# Shaping a Minibinder for a Levilactobacillus Regulator

The target is a predicted transcriptional regulator from Levilactobacillus, or possibly one domain of it. Its binding site is largely helical, with a strand at one edge, and mixes hydrophobic and charged side chains.

Target sequence: MDDEQKKLFKKLPTDSLVLGIGDVAAATGVSQSQLRYWERKGYIQSQAVNDGGNRKFTYKTLIQVQQIKFFLDDGYTLVGAVKQAKRRRDYFDKLRDFFTSRFEHLELADDAVEIDLGVFDPQPDQRLVADQVGDHWQFRLVPLE

Starting minibinder, 63 residues: DYSKFRFYIEIMYLEFGNPERFVKFLAIFLKSNGLDTDENISYISEILGDLGVDEDLFEYFKR

The predicted pose of the binder on its target:
């Protein structure tokens, strides 16, 4: 693994990804004036900026913009698109929260897969591991050492 | 470590729901963080290729 790939892994999208309004517009195809309007209406939110300059948007907000745009292009009204985009974001937020919280590592061997799911709360000196054995998944507990 | 990063990319791809816009986002992200190295672009392009993303879209990583 080279050092640039290690830097990439440390900048996971869930940690501190923020973008300026111009970058959000470029990534989503939604104009900056539309983004400002959506923010004024409360459909999206920017982060406070201490340097007095640019609005910053999180990855979650970028996805919300992209999903609103998707549903608008699919024929929804703006209010309907906002509602659908929120439902989709809530689903993936839960999925990401679970994955970020529980998924530690996946290891592949020739014909075996092992997933480290972290500390097993009922027995916190153990890790919960999922193994694929043949076509069946099973759990086992492994000491933290 | 690669497995965790790969899964994050796959989840983001599914959530984004638009391959071209997702590739644009990744290109902006890499450039904005000084991570647009040939190695990172090649690695990310491999993941996107495995997901079935049109290789013509990888042109966004060059600009």
């Amino acid at each position: 693994m080279d050092d640039e790939q290690k830097k990439l892994f440390k900048k996971l999208p869930t940690d501190s990804l923020v973008l300026g309004i111009g970058d959000v517009a470029a990534a989503t195809g939604v104009s900056q004036s539309q983004l400002r309007y959506w923010e004024r209406k409360g459909y999206i939110q920017s982060q406070a900026v201490n340097d007095g300059g640019n609005r910053k948007f999180t990855y979650k907000t970028l996805i919300q913009v992209q999903q609103i745009k998707f549903f608008l292009d699919d024929g929804y009204t703006l209010v309907g698109a906002v509602k659908q985009a929120k439902r989709r974001r809530d689903y993936f937020d839960k999925l990401r929260d679970f994955f970020t919280s529980r998924f530690e590592h996946l290891e592949l061997a020739d014909d075996a897969v092992e997933i480290d799911l972290g500390v097993f709360d009922p027995q916190p000196d153990q890790r919960l591991v999922a193994d694929q054995v043949g076509d069946h998944w099973q759990f086992r507990l492994v000491p933290l050492e | 470590d690669y497995s965790k990063f790969r899964f994050y990319i796959e989840i983001m791809y599914l959530e984004f729901g638009n391959p071209e816009r997702f590739v644009k986002f990744l290109a902006i992200f890499l450039k904005s963080n000084g991570l647009d190295t040939d190695e990172n672009i090649s690695y990310i392009s491999e993941i996107l290729g495995d997901l079935g993303v049109d290789e013509d879209l990888f042109e966004y990583f060059k600009r």

Every structure and effect on binding here is computed, with an interface score standing in for experiment. Each candidate is compared with the parent, the best design so far, and its swaps carry forward only if it becomes the new parent. Swaps always name binder residues.

## 1. F7K/Y43Q

Binder F7 rests on target F99, and binder Y43 on target F9. What happens when both rings give way to polar side chains?

Result: The candidate is inferior by the score and has no reliable placement. Lost hydrophobic contact is a plausible cause, at either position.

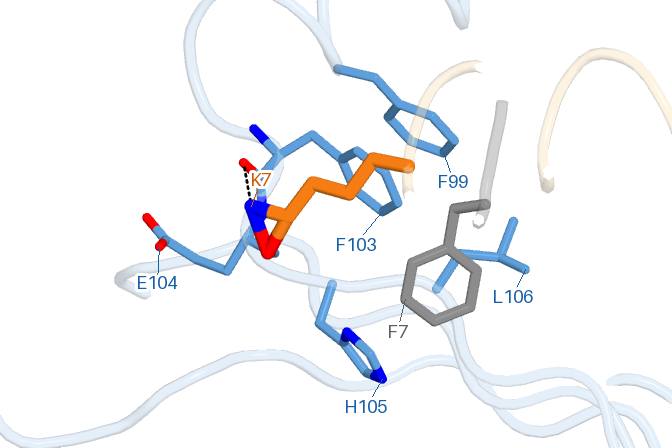
F7K near target F99 and F103, with the old side chain gray, the new one orange and target residues blue. Each close-up shows one of several predicted models, with close polar atoms joined by dashes; the description keeps to bonds found in a majority of the models.

## 2. E15D/E39D

Binder E15 touches target I63 and F92 and forms a salt bridge with R96, while binder E39 lies near the like-charged target D2. Does shortening both acids matter?

Result: The score is about level, so the parent stays. D15 keeps the bridge to target R96 and hydrogen-bonds to Y59, suggesting some freedom in length when the charge remains.

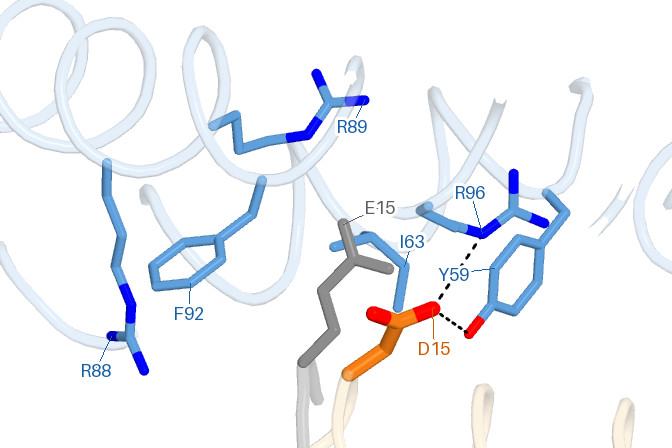
E15D with target Y59, I63 and R96.

## 3. E15N/R21T

Binder E15 pairs with target R96, and binder R21 with target D73. How do neutral replacements fare?

Result: By the score they are inferior, and the binding mode becomes uncertain. Neither can form a salt bridge, which may explain the decline.

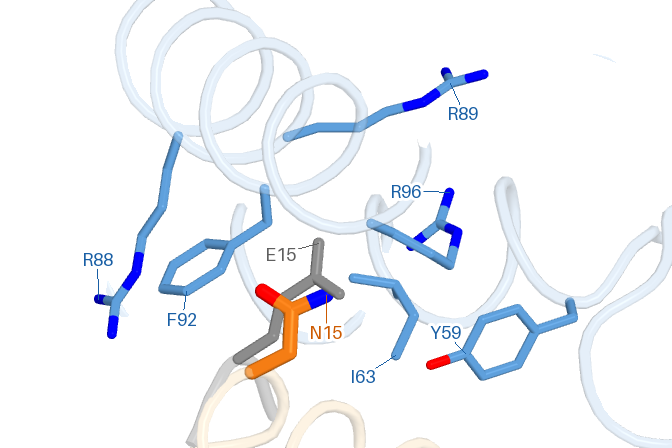
E15N with target R88, F92 and R96.

## 4. F7V/Y8I

In the first helix, binder F7 contacts target F99, while binder Y8 touches target L12 and hydrogen-bonds to T100. What do smaller, branched hydrophobics do here?

Result: Superior by the score, this candidate becomes the parent. V7 meets target F99 and F103, and I8 meets target F9, P13 and F99. Binder Y2 shifts to the target strand, bonding backbone to backbone with L106. Together, the swaps may let the helix seat more closely.

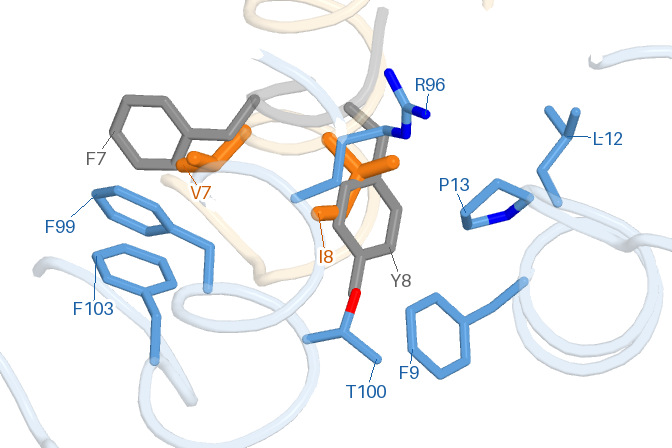
F7V/Y8I with target F9, P13, F99 and F103.

## 5. F25T/S32M

In the second helix, binder F25 lies against target Y59 and L62, and binder S32 hydrogen-bonds to that same tyrosine. What if the first shrinks and the second grows?

Result: The pair is far inferior by the score, with no dependable docking. Threonine likely leaves a packing gap, and methionine lacks serine's hydroxyl; either could matter.

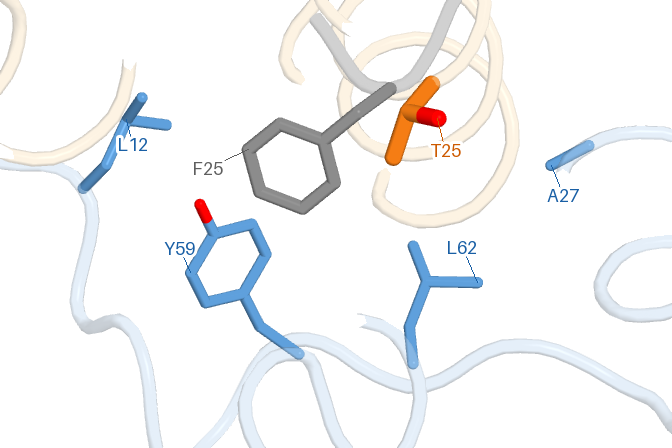
F25T with target Y59 and L62.

## 6. R21S

Binder R21, in the second helix, bridges to target D73 while touching Q66 and K69. How does a small serine compare?

Result: Serine is superior by the score and is carried forward. It hydrogen-bonds to target Q66. Removing a bulky positive group beside target K69 may outweigh the lost salt bridge.

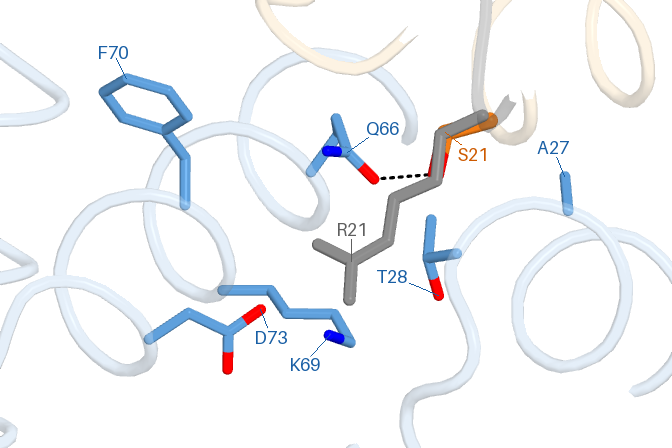
R21S with target Q66, K69 and D73.

## 7. F5P/M12Y

Binder F5, near the start of the first helix, touches target L8, F9 and L12, and binder M12 also meets target L12. What follows from proline and tyrosine here?

Result: The candidate is superior by the score and takes over as parent. P5 contacts target M1 and F9, while Y12 spans target L12, P13, I63 and R96. Proline often suits a helix's first turn and tyrosine may fill more space, but their contributions cannot be separated.

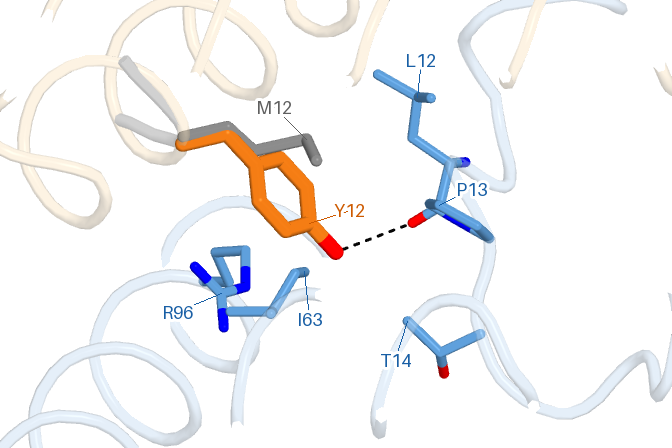
M12Y with target L12, P13, I63 and R96.

## 8. K4Q/I11F

Binder K4 now forms a salt bridge with target E104 and a hydrogen bond to the T100 backbone. Binder I11 nestles among target F92, L95, R96 and F99. How are an amide and a larger ring received?

Result: They are far inferior by the score, and no trustworthy complex emerges. Lost charge, crowding or both could be responsible.

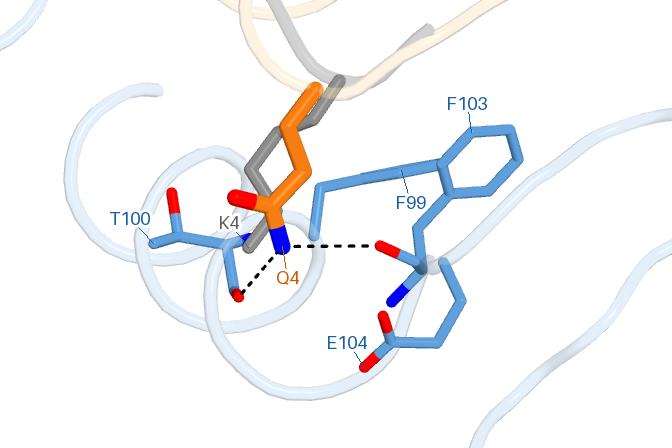
K4Q with target T100, F103 and E104.

## 9. K4I/L30A

Binder K4 lies along target T100, F103 and E104, whereas binder L30 only grazes target L8. What comes of making one hydrophobic and trimming the other?

Result: This candidate ranks far inferior by the score. I4 retains only target F103, and A30 makes no lasting contact. Losing lysine's polar bonds probably hurts, and alanine might also loosen the binder's own core.

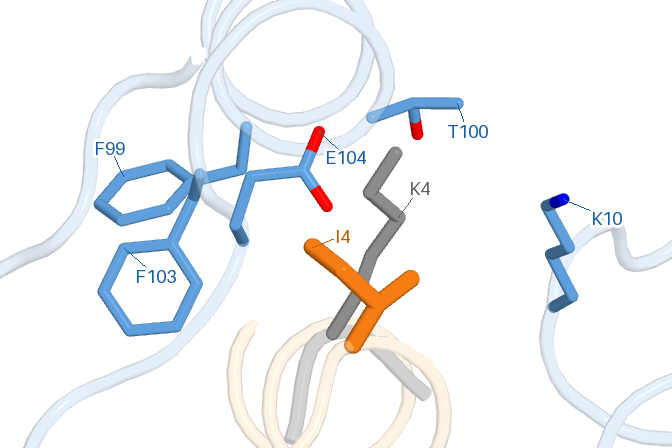
K4I with target T100, F103 and E104.

## 10. I9T/N18S

Binder I9 leans on target L12 from the first helix, and binder N18 brushes target Q66 from a loop. Do small hydroxyl side chains suit these spots?

Result: The score rates them inferior. T9 touches target F9 instead, and S18 stays marginal, so reduced hydrophobic contact is a reasonable guess at the cause.

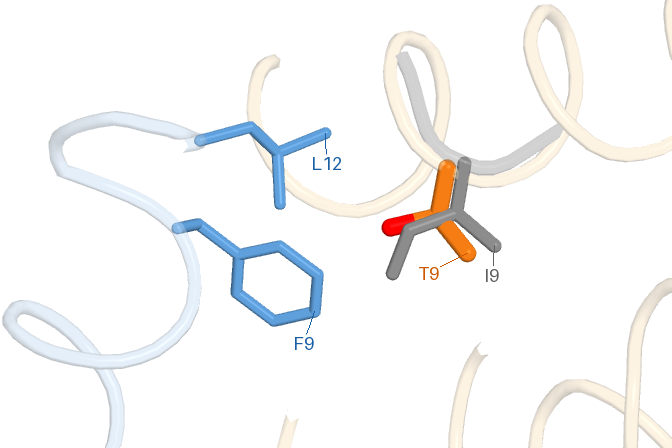
I9T with target F9 and L12.

## 11. K4V/Y43M

Binder K4 bonds to target T100 and E104, and binder Y43, in the third helix, touches target Q5. How does a nonpolar pair perform?

Result: It is inferior by the score. M43 reaches target Q5, L8 and F9, but V4 keeps only target F103. The added packing apparently cannot repay the lost polar bonds.

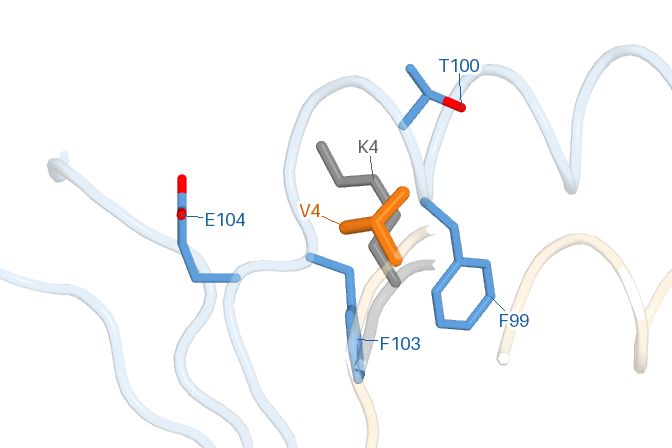
K4V with target T100, F103 and E104.

## 12. K4N/I8H

Binder K4 pairs with target E104, and one helical turn later binder I8 covers target F99. What do asparagine and histidine change?

Result: The score finds this combination inferior. H8 hydrogen-bonds to target T100, but N4 hardly reaches the target, and binder Y2 leaves target L106 and L108. The hold on the strand seems to slacken.

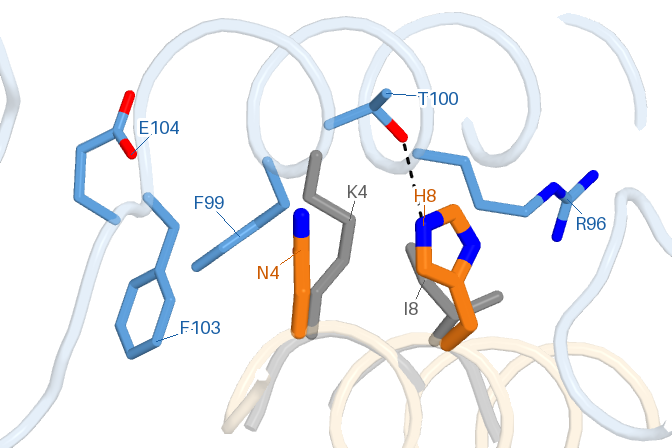
K4N/I8H with target F99, T100, F103 and E104.

## 13. K24Y

Binder K24, in the second helix, sits against target A27. What does an aromatic ring do in its place?

Result: Tyrosine is inferior by the score. It touches target A26 and A27, while other contacts come and go, including a lost hydrogen bond from binder N33 to target Y59. These mixed changes offer no clear explanation.

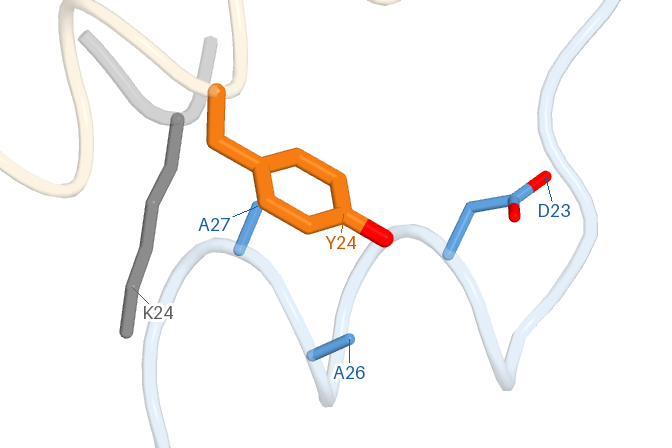
K24Y with target D23, A26 and A27.

## 14. E15K/I28Q

Binder E15 bridges to target R96, and binder I28 contacts target D23 and A27. What if the first reverses its charge and the second turns polar?

Result: Far inferior by the score, the candidate cannot be placed with confidence. Repulsion between lysine and the nearby target arginines is plausible, though I28Q may contribute.

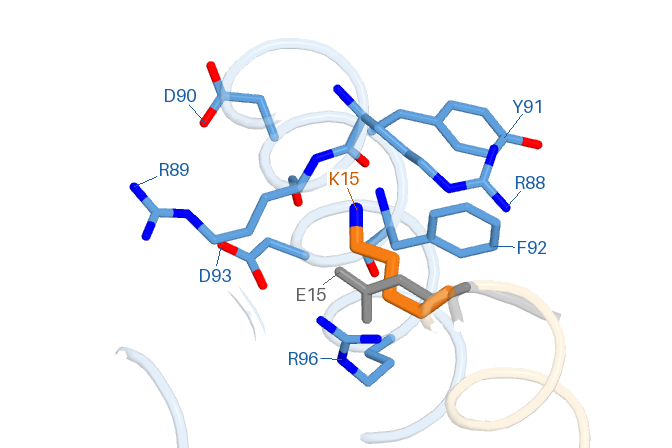
E15K laid onto the parent's pose, with target R88, R89 and R96.

## 15. E15N/N40I

Binder E15 meets target F92 and R96, while binder N40, in the third helix, skims target L8. Can a charge at one site be traded for a hydrophobic group at the other?

Result: The trade is far inferior by the score and leaves the pose unresolved. Both candidates containing E15N fall behind, which points to the missing acid without isolating it.

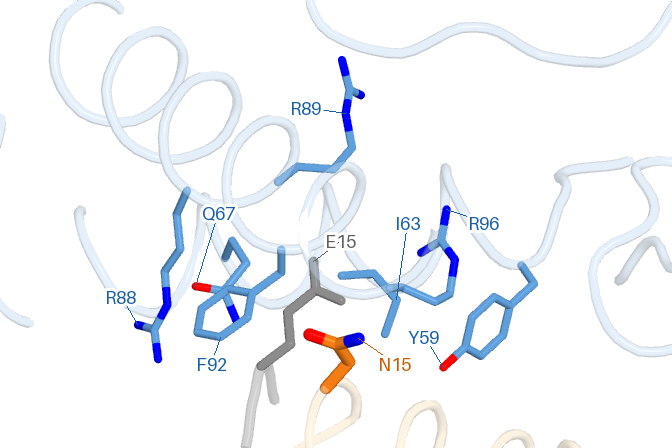
E15N with target Q67, R88, F92 and R96.

## 16. D1N/I28L

At the chain's tip, binder D1 makes only glancing contact with target H105 and L106. Binder I28 touches target D23 and A27. Do these conservative swaps register?

Result: The pair is superior by the score and gives the new parent. N1 hydrogen-bonds to target E107 and the L108 backbone, and L28 meets target L19 and D23. Removing a negative charge near target E107 may help, as may leucine's different branching.

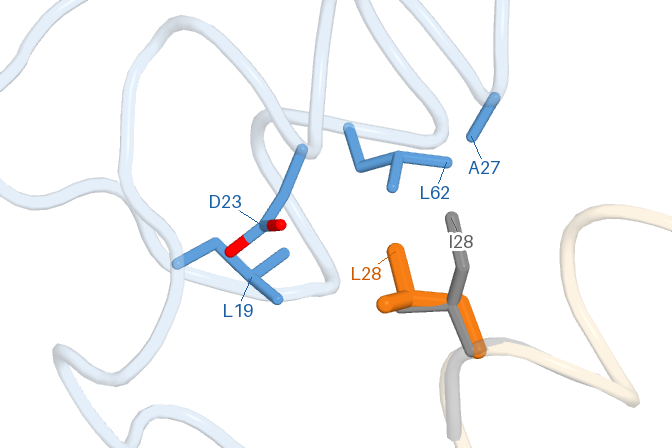
I28L with target L19, D23 and A27.

## 17. S32W/N40T

Binder S32 hydrogen-bonds to target Y59, and binder N40 now touches target E4. How does the interface respond to tryptophan and threonine?

Result: By the score, the candidate is inferior. W32 contacts target V18 and gives up the Y59 bond, while T40 bonds to target Q5 and touches F9. Binder I8 loses target F9 and R96, hinting that the swaps shift the whole binder.

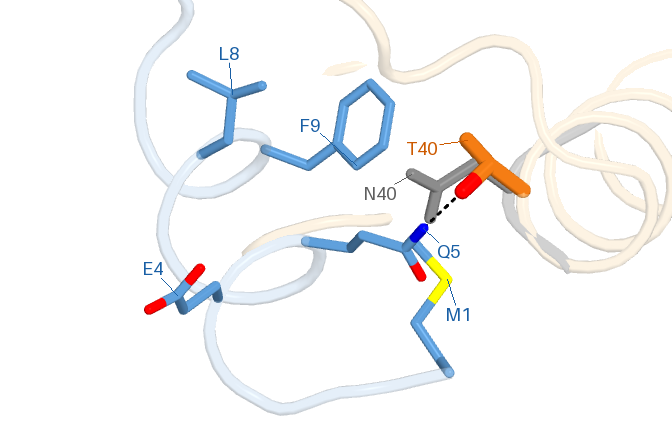
N40T with target E4, Q5 and F9.

## 18. E10L

Binder E10, in the first helix, has no consistent partner on the target. Does leucine make a difference?

Result: It proves inferior by the score. L10 also lacks a steady partner, and binder Y2 loses packing against target L106 and L108. Direct contacts do not explain this; the effect may run through the binder's own structure.

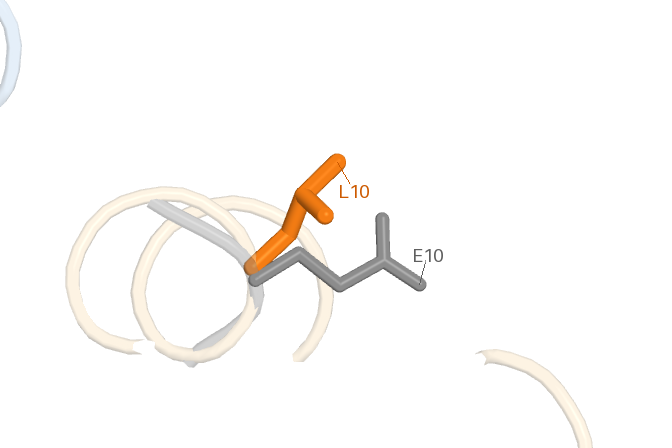
E10L, with no target residue close enough to be drawn.

## 19. E15V/F16H

Binder E15 now bridges to both target R89 and R96, and binder F16 rests against target I63 and Q66. What happens with valine and histidine at this end of the first helix?

Result: The outcome is far inferior by the score, with no credible binding arrangement. Valine cannot form salt bridges and histidine is more polar than phenylalanine, so both may contribute.

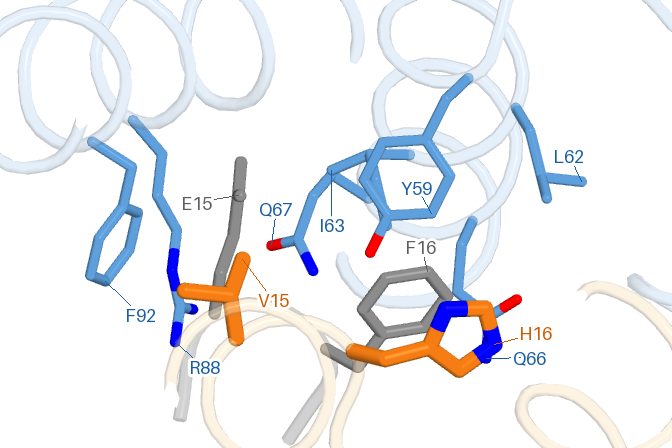
E15V/F16H with target I63, Q66, R88 and F92.

## What this target wants

The best design is candidate 16, which carries D1N/F5P/F7V/Y8I/M12Y/R21S/I28L. It is far superior to the start by the score, and its interface is confidently predicted.

Final sequence: NYSKPRVIIEIYYLEFGNPESFVKFLALFLKSNGLDTDENISYISEILGDLGVDEDLFEYFKR

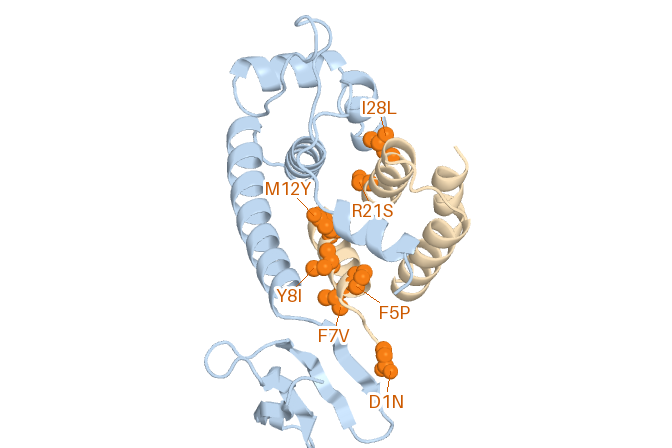
The final complex, with the target pale blue, the binder pale orange and side chains that differ from the start as orange spheres.

The predictions favor compact hydrophobics along the first helix, where binder V7, I8 and I11 gather around target F99. Binder P5 sits near the helix's start, and the larger binder Y12 and F16 reach target I63. On the second helix, they favor aromatic F25 against target Y59 and L62, L28 against target L19, and small polar residues at positions 21 and 32.

Polar contacts frame this modelled core. Binder K4 pairs with target E104, an acid at binder position 15 faces target R89 and R96, and binder N1 and Y2 hold the target strand.

The predictions discourage removing the charge at binder position 4 or 15, making the hydrophobic face polar, or adding bulk at 11 or 32, although these lessons all rest on paired swaps. Single swaps give firmer guidance: the score prefers serine to arginine at 21, lysine to tyrosine at 24, and glutamate to leucine at 10.